Target, a CopC domain-containing protein from unclassified Devosia: MHTIIRNLARAAALAIFCVGAQTLPSLAHAELVSSVPAADAVVEVMPEALVLTFSESIEPAFSKIEIVGPDGLAVGGTSFAIDPANGASVIVTLPAGLPDGSYTVDWAAVAADGHKVSGTYSFDVK

Starting minibinder: GLSDEEMIRILKRRFRRLRKRTDNPEFRRAARAAIRFLEMALREKDDERFIEIYLIAAENMLAAMEAYGLGDSEEDYAFIAEALKQLQ

Here is the predicted structure of the unmutated complex.
């Protein structure tokens, strides 16, 4: 049965058009369980790092976290690492000098078992 | 013409070779993860899961090669692109 790879071109075209292909009823796929700062939090001091904790281990090599600042532009100079004590937690180190305002965190995680999940949340610095 | 098993075996061998050509730890992690995901894809009996995992491995490996400049010849990029093209 060697037609599976040949059929991927048709499936790939459909996947590009069809976001609904992600509707998998999985009992244990990666979800964002918590973050620091928390979603919708208002903090007085810009943190040196964000911590995102997922419900299961993620594959950092295939996962992405983008932060959008109050000017609507991506925050550059960030770094991303798995917490060595907890493979489900990600530490995103932030550059110095970021302004007060609203920050949006767009994340796309790939679980160690191959499921993709993504999401967004925001926090404010006053 | 190549079977799924043969294609994946060839890709894994190529990813191992590319991994050995650099000390960059981020690239090496991406290559190891891609190899592991290709092995997972072979164990999947559901065609949609096979395709999903395969694409994750191949696309992220290409992205890593581009980000770290580790295709040191056009043939390295063409090899992976040709393997993806056989999925069409």
């Amino acid at each position: 049965m060697h037609t599976i790879i040949r059929n991927l071109a048709r499936a790939a075209a459909l996947a590009i058009f069809c976001v609904g292909a992600q509707t998998l009823p999985s009992l244990a796929h990666a979800e964002l369980v918590s973050s620091v700062p928390a979603a919708d939090a208002v903090v007085e001091v810009m943190p040196e790092a964000l911590v995102l904790t997922f419900s299961e281990s993620i594959e950092p090599a295939f996962s992405k976290i983008e932060i959008v600042g109050p000017d609507g532009l991506a925050v550059g100079g960030t770094s991303f690492a798995i917490d060595p004590a907890n493979g489900a937690s990600v530490i995103v180190t932030l550059p110095a000098g970021l302004p007060d305002g609203s920050y949006t965190v767009d994340w796309a995680a790939v679980a160690a078992d191959g499921h993709k999940v993504s999401g967004t949340y925001s926090f404010d610095v006053k | 013409g190549l079977s799924d098993e043969e294609m994946i075996r060839i890709l894994k061998r190529r990813f191992r070779r590319l991994r050995k050509r650099t000390d960059n730890p981020e690239f090496r992690r991406a290559a190891r993860a891609a190899i592991r995901f290709l092995e997972m894809a072979l164990r999947e009996k559901d065609d949609e899961r096979f395709i999903e995992i395969y694409l994750i491995a191949a696309e992220n490996m290409l992205a890593a090669m581009e980000a770290y400049g580790l295709g040191d010849s056009e043939e390295d990029y063409a090899f992976i692109a040709e393997a993806l093209k056989q999925l069409q």

All structures and binding effects described here were predicted by computation, and none is an experimental observation.

## Round 1

A30E+A33K made a far poorer predicted binder than the starting design, which served as the template. In the binder's second helix, A33 had packed against target E59 and F62, while A30 grazed A61 and F62. The variant could not be placed confidently on the target. Long, charged side chains may fit badly where alanines lay close to an aromatic ring.

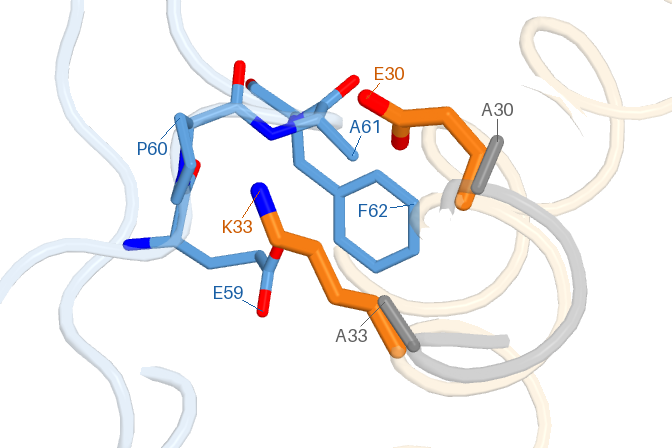
A30E+A33K on the template's pose near target E59, A61 and F62, with old side chains gray, new ones orange and target residues blue. The close-ups each come from a single predicted structure, whose polar contacts are dashed; the text goes by what most predictions agree on, which may be fewer bonds.

## Round 2

With M40K+R49D+I51F, the modelled interaction became much weaker. Binder M40 had rested on target D113, and R49, in the third helix, had hydrogen-bonded to the D113 backbone and lain against H115. I51 had no stable contact. No reliable pose emerged, possibly because aspartate cannot donate arginine's hydrogen bond and brings negative charge toward D113.

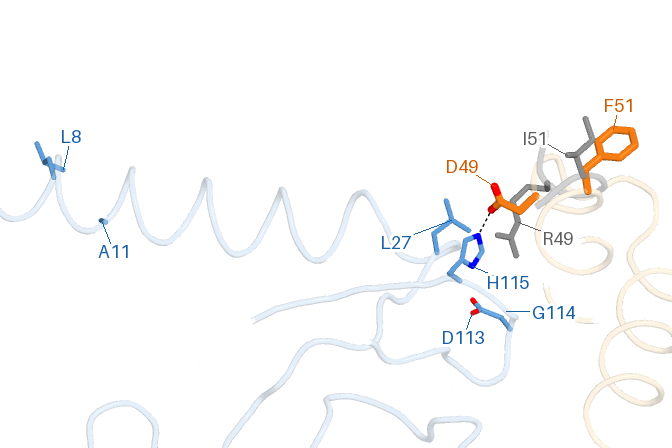
R49D+I51F, with target residues including D113, G114 and H115.

## Round 3

L2N+A30R+R49I was strongly disfavored by the calculation, and its placement was uncertain. Binder L2 had made no lasting contact. Isoleucine could not reproduce the hydrogen bond from R49 to target D113, and arginine at 30 added bulk beside target A61 and F62. Either could have contributed.

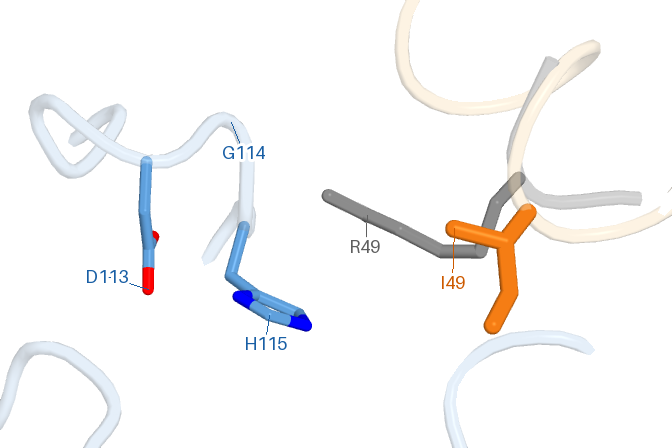
R49I on the template's pose beside target D113, G114 and H115.

## Round 4

D4N+I51R left the modelled interaction essentially unchanged. D4, in the binder's first helix, had touched target I4, whereas N4 had no persistent contact in the shifted pose. Position 51 engaged the target as neither isoleucine nor arginine. The D4 contact therefore seemed dispensable, and the template was retained.

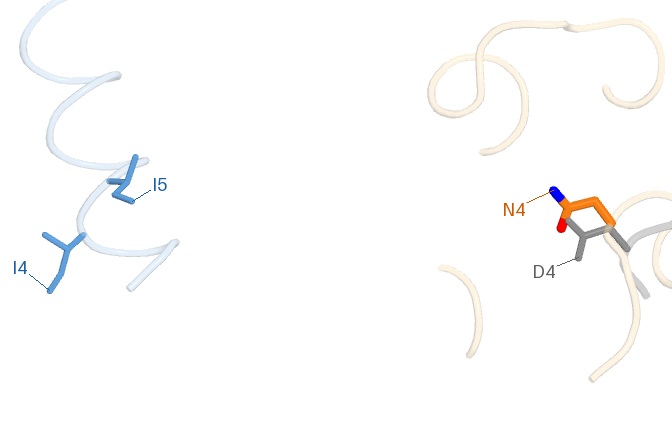
D4N near target I4 and I5.

## Round 5

D4M+Q86H gave a much poorer predicted binder, with no dependable pose. Binder D4 had lain against target I4, and Q86, in the fourth helix, had brushed I5. These peripheral contacts did not explain so large a loss, especially as the D4 contact had been lost without penalty in round 4.

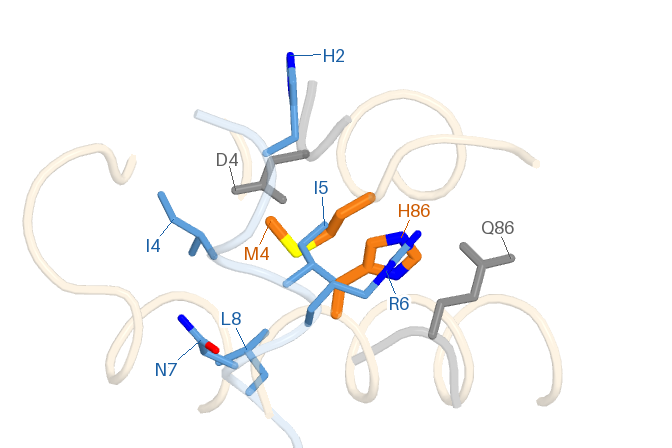
D4M+Q86H on the template's pose near target I4, I5 and L8.

## Round 6

The calculation neither favored nor disfavored D4R+A30V+M40R, so the template stayed. The pose shifted and binder position 4 lost its contact with target I4, while V30 grazed A61 and F62 as alanine had. R40 kept methionine's packing on target D113 and added a hydrogen bond to its backbone. Arginine's long chain and donor groups suited both roles, but the combination brought no net gain.

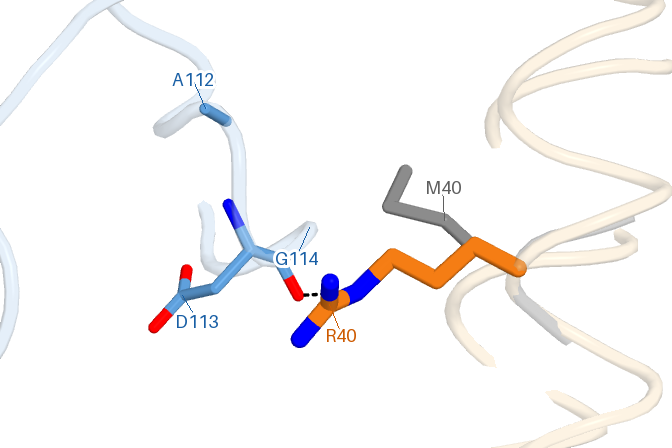
M40R beside target A112, D113 and G114, with the old binder laid onto the new pose.

## Round 7

For D4W+M40F+Q88I, the modelled interaction weakened sharply and the binding position became unclear. Binder D4 and M40 had touched target I4 and D113, respectively, and Q88 had no regular partner. A rigid phenyl ring may follow the D113 loop less well than flexible methionine or arginine, although its effect was not isolated.

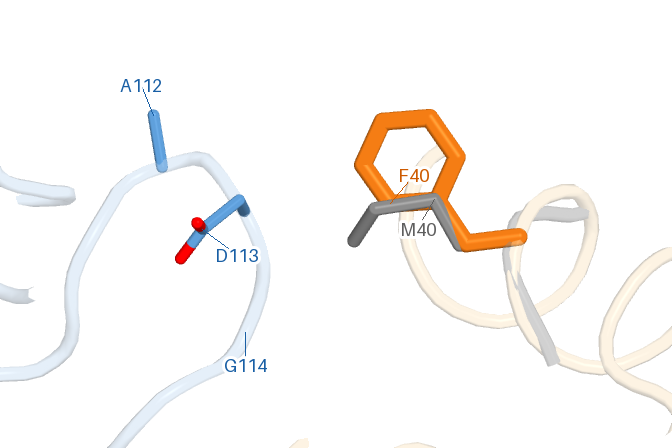
M40F on the template's pose next to target A112, D113 and G114.

## Round 8

A30S+N60T was heavily disfavored by the calculation. Binder N60, in the third helix, had packed on target F62, which A30 also touched lightly. No trustworthy pose remained. Threonine branches close to the backbone and might meet the ring differently from asparagine, and both new residues are relatively poor helix formers.

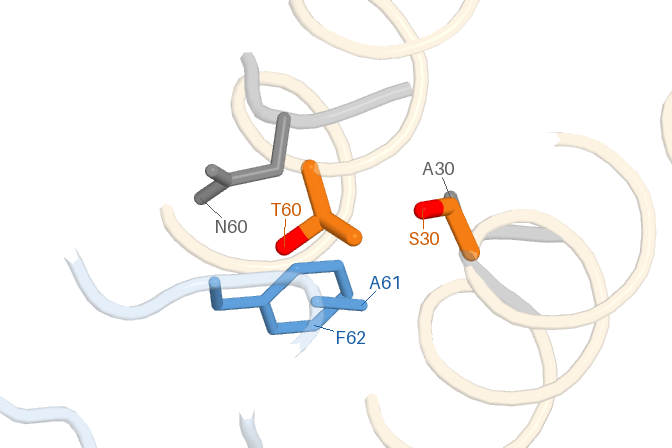
A30S+N60T on the template's pose near target A61 and F62.

## Round 9

F37Y+I56L+Q88Y produced a far weaker modelled interaction and no well-defined pose. Binder F37 had packed against target E59, F62, V110 and G114, and I56 against F62, V110 and K116, while Q88 lay outside the interface. Although conservative, the added hydroxyl at 37 or the altered branching at 56 may have disturbed a closely fitted hydrophobic patch.

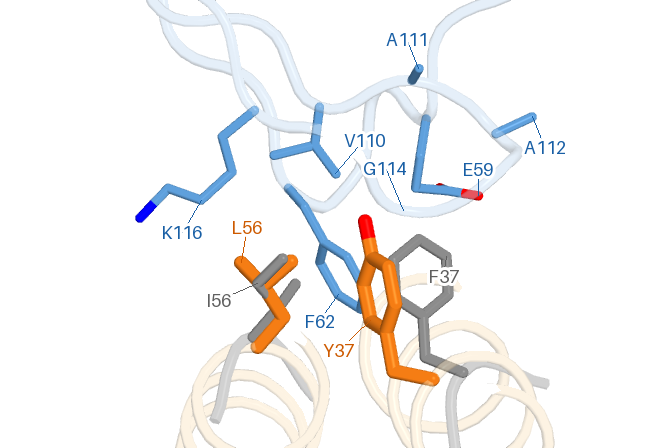
F37Y+I56L on the template's pose, with target E59, F62, V110, G114 and K116.

## Round 10

The A34T+R49Q variant was a much poorer predicted binder that could not be positioned with confidence. Binder A34 had just reached target F62, so threonine may have crowded the ring. Glutamine can donate hydrogen bonds, but it is neutral and shorter than R49, and perhaps could not span the distance to target D113 and H115.

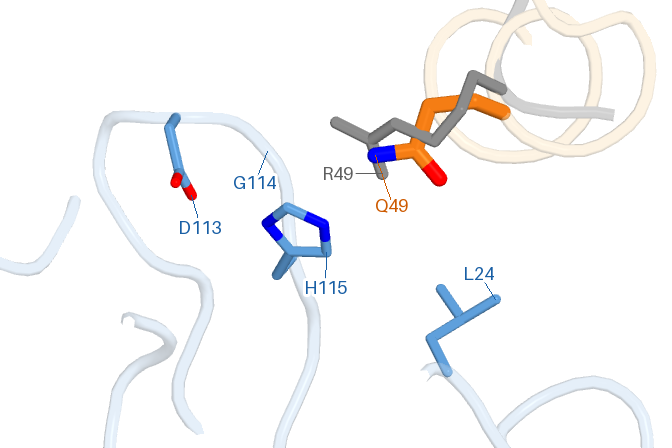
R49Q on the template's pose near target D113, G114 and H115.

## Round 11

M7F+M40K+Q88I was strongly disfavored by the calculation, leaving the pose unresolved. Of these binder residues, only M40 had a steady contact, with target D113. Both variants carrying lysine at 40 had fared badly, whereas the one carrying arginine had not. Positive charge alone thus seemed no guide, though accompanying replacements confounded the comparison.

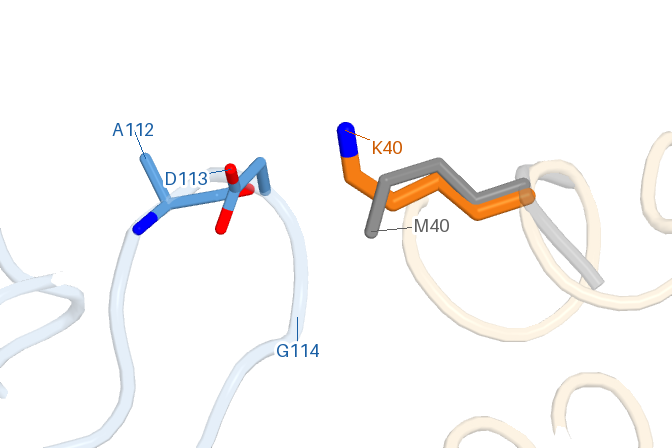
M40K on the template's pose beside target A112, D113 and G114.

## Round 12

With R29E+A30V, the modelled interaction grew stronger, and this variant became the template. The direct contacts stayed light: binder E29 skimmed target A61, and V30 skimmed A61 and F62, like their predecessors. However, the pose shifted and the unchanged binder R32 gained a salt bridge with target E59, a plausible source of the improvement. A30V had also appeared in round 6 without a net gain, but neither replacement was tested alone.

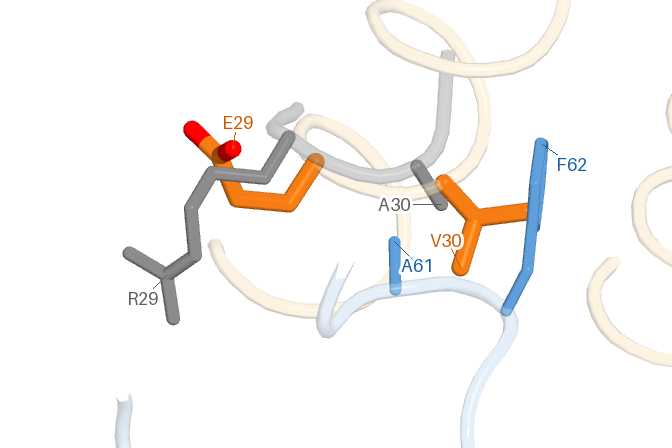
R29E+A30V near target A61 and F62.

## Round 13

Relative to the new template, R32Y+A57L+N60S was a far poorer predicted binder and lacked a credible pose. Tyrosine at binder position 32 could not preserve the salt bridge to target E59. Around target F62, leucine enlarged the lightly touching A57, while serine shortened N60, which had packed on the ring. Lost charge pairing, crowding or reduced packing could each have mattered.

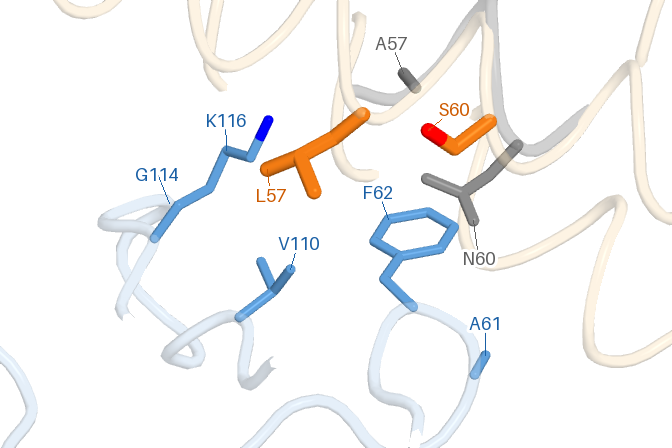
A57L+N60S on the template's pose, with target F62, V110 and K116.

## Round 14

G1S+L38A greatly weakened the modelled interaction, and no pose was convincing. Neither binder residue had consistently touched the target, so contacts offered no explanation. Trimming L38, next to F37 in the second helix, might have loosened the binder's own packing.

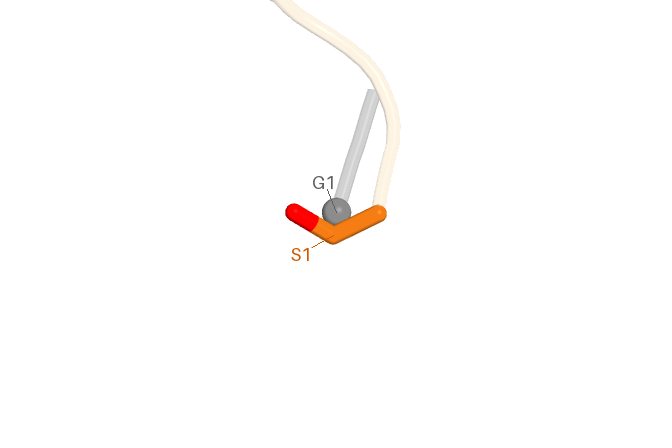
G1S on the template's pose, with no target residue close enough to be drawn.

## Round 15

The calculation strongly disfavored L42R+G69P, for which placement was again uncertain. Binder L42, in the second helix, and G69, in a loop, had no steady target contacts. The cause may have been internal, since arginine introduces charge at a hydrophobic position and proline excludes many backbone shapes open to glycine.

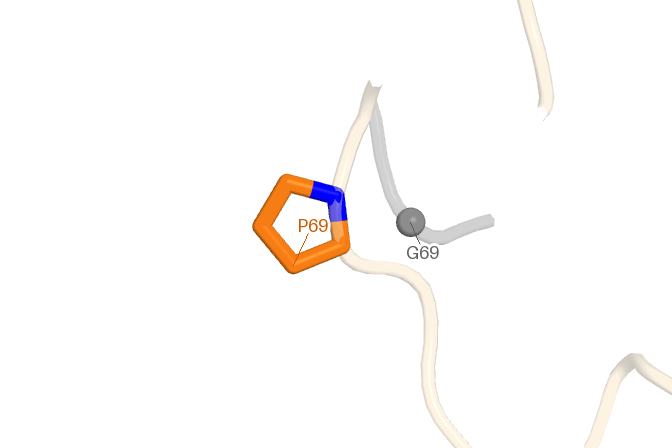
G69P on the template's pose, with no target residue within drawing range.

## Round 16

Y54V+A78D+L84V was a better predicted binder and became the template. Position 54, in the binder's third helix, and positions 78 and 84, in the fourth, had no stable target contacts before or after replacement. Contacts therefore did not account for the gain, which might reflect altered packing among the binder's helices.

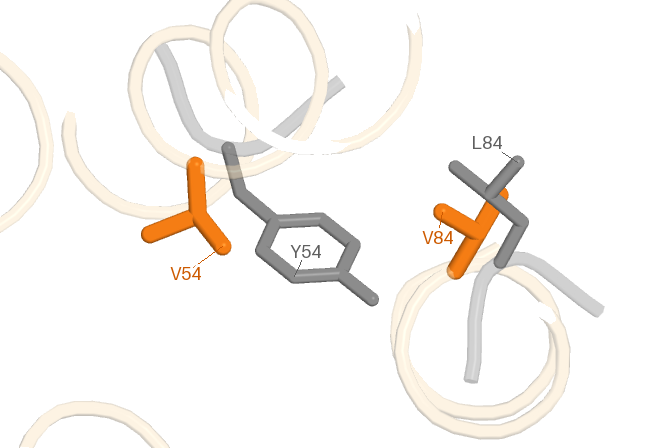
Y54V+L84V, with no target residue near enough to be shown.

## Resulting design and target preferences

The best design carried R29E+A30V+Y54V+A78D+L84V. It was a far better predicted binder than the starting design, with a confidently modelled interface.

Final sequence: GLSDEEMIRILKRRFRRLRKRTDNPEFREVARAAIRFLEMALREKDDERFIEIVLIAAENMLAAMEAYGLGDSEEDYDFIAEAVKQLQ

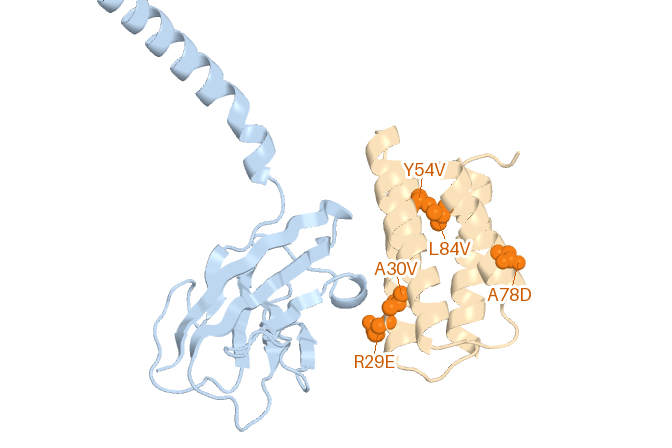
The final complex, with the target pale blue, the binder pale orange and side chains that differ from the start as orange spheres.

The predictions favored an interface carried by the binder's second and third helices. At its center, aromatic F37 and branched I56 covered target F62 and V110, with F37 also reaching A112. Small A33 and polar N60 flanked the F62 ring. Arginines supplied the polar contacts: R32 and R36 formed salt bridges with target E59, R36 hydrogen-bonded to the A112 backbone, and R49 bonded to the D113 backbone while resting on H115. Position 40, against D113, accommodated methionine or arginine. Early contacts with target I4, I5 and L8 were not part of the final interface.

Because replacements always came in groups, the preferences for individual positions remain inferences. The calculations favored keeping these arginines, the exact shapes of F37, I56 and N60, and compact nonpolar residues near F62, including alanine or valine at 30. They argued against long, charged side chains at 30 or 33 and lysine or phenylalanine at 40. They also suggested caution in changing L38, L42 or G69, which may support the binder's fold without touching the target.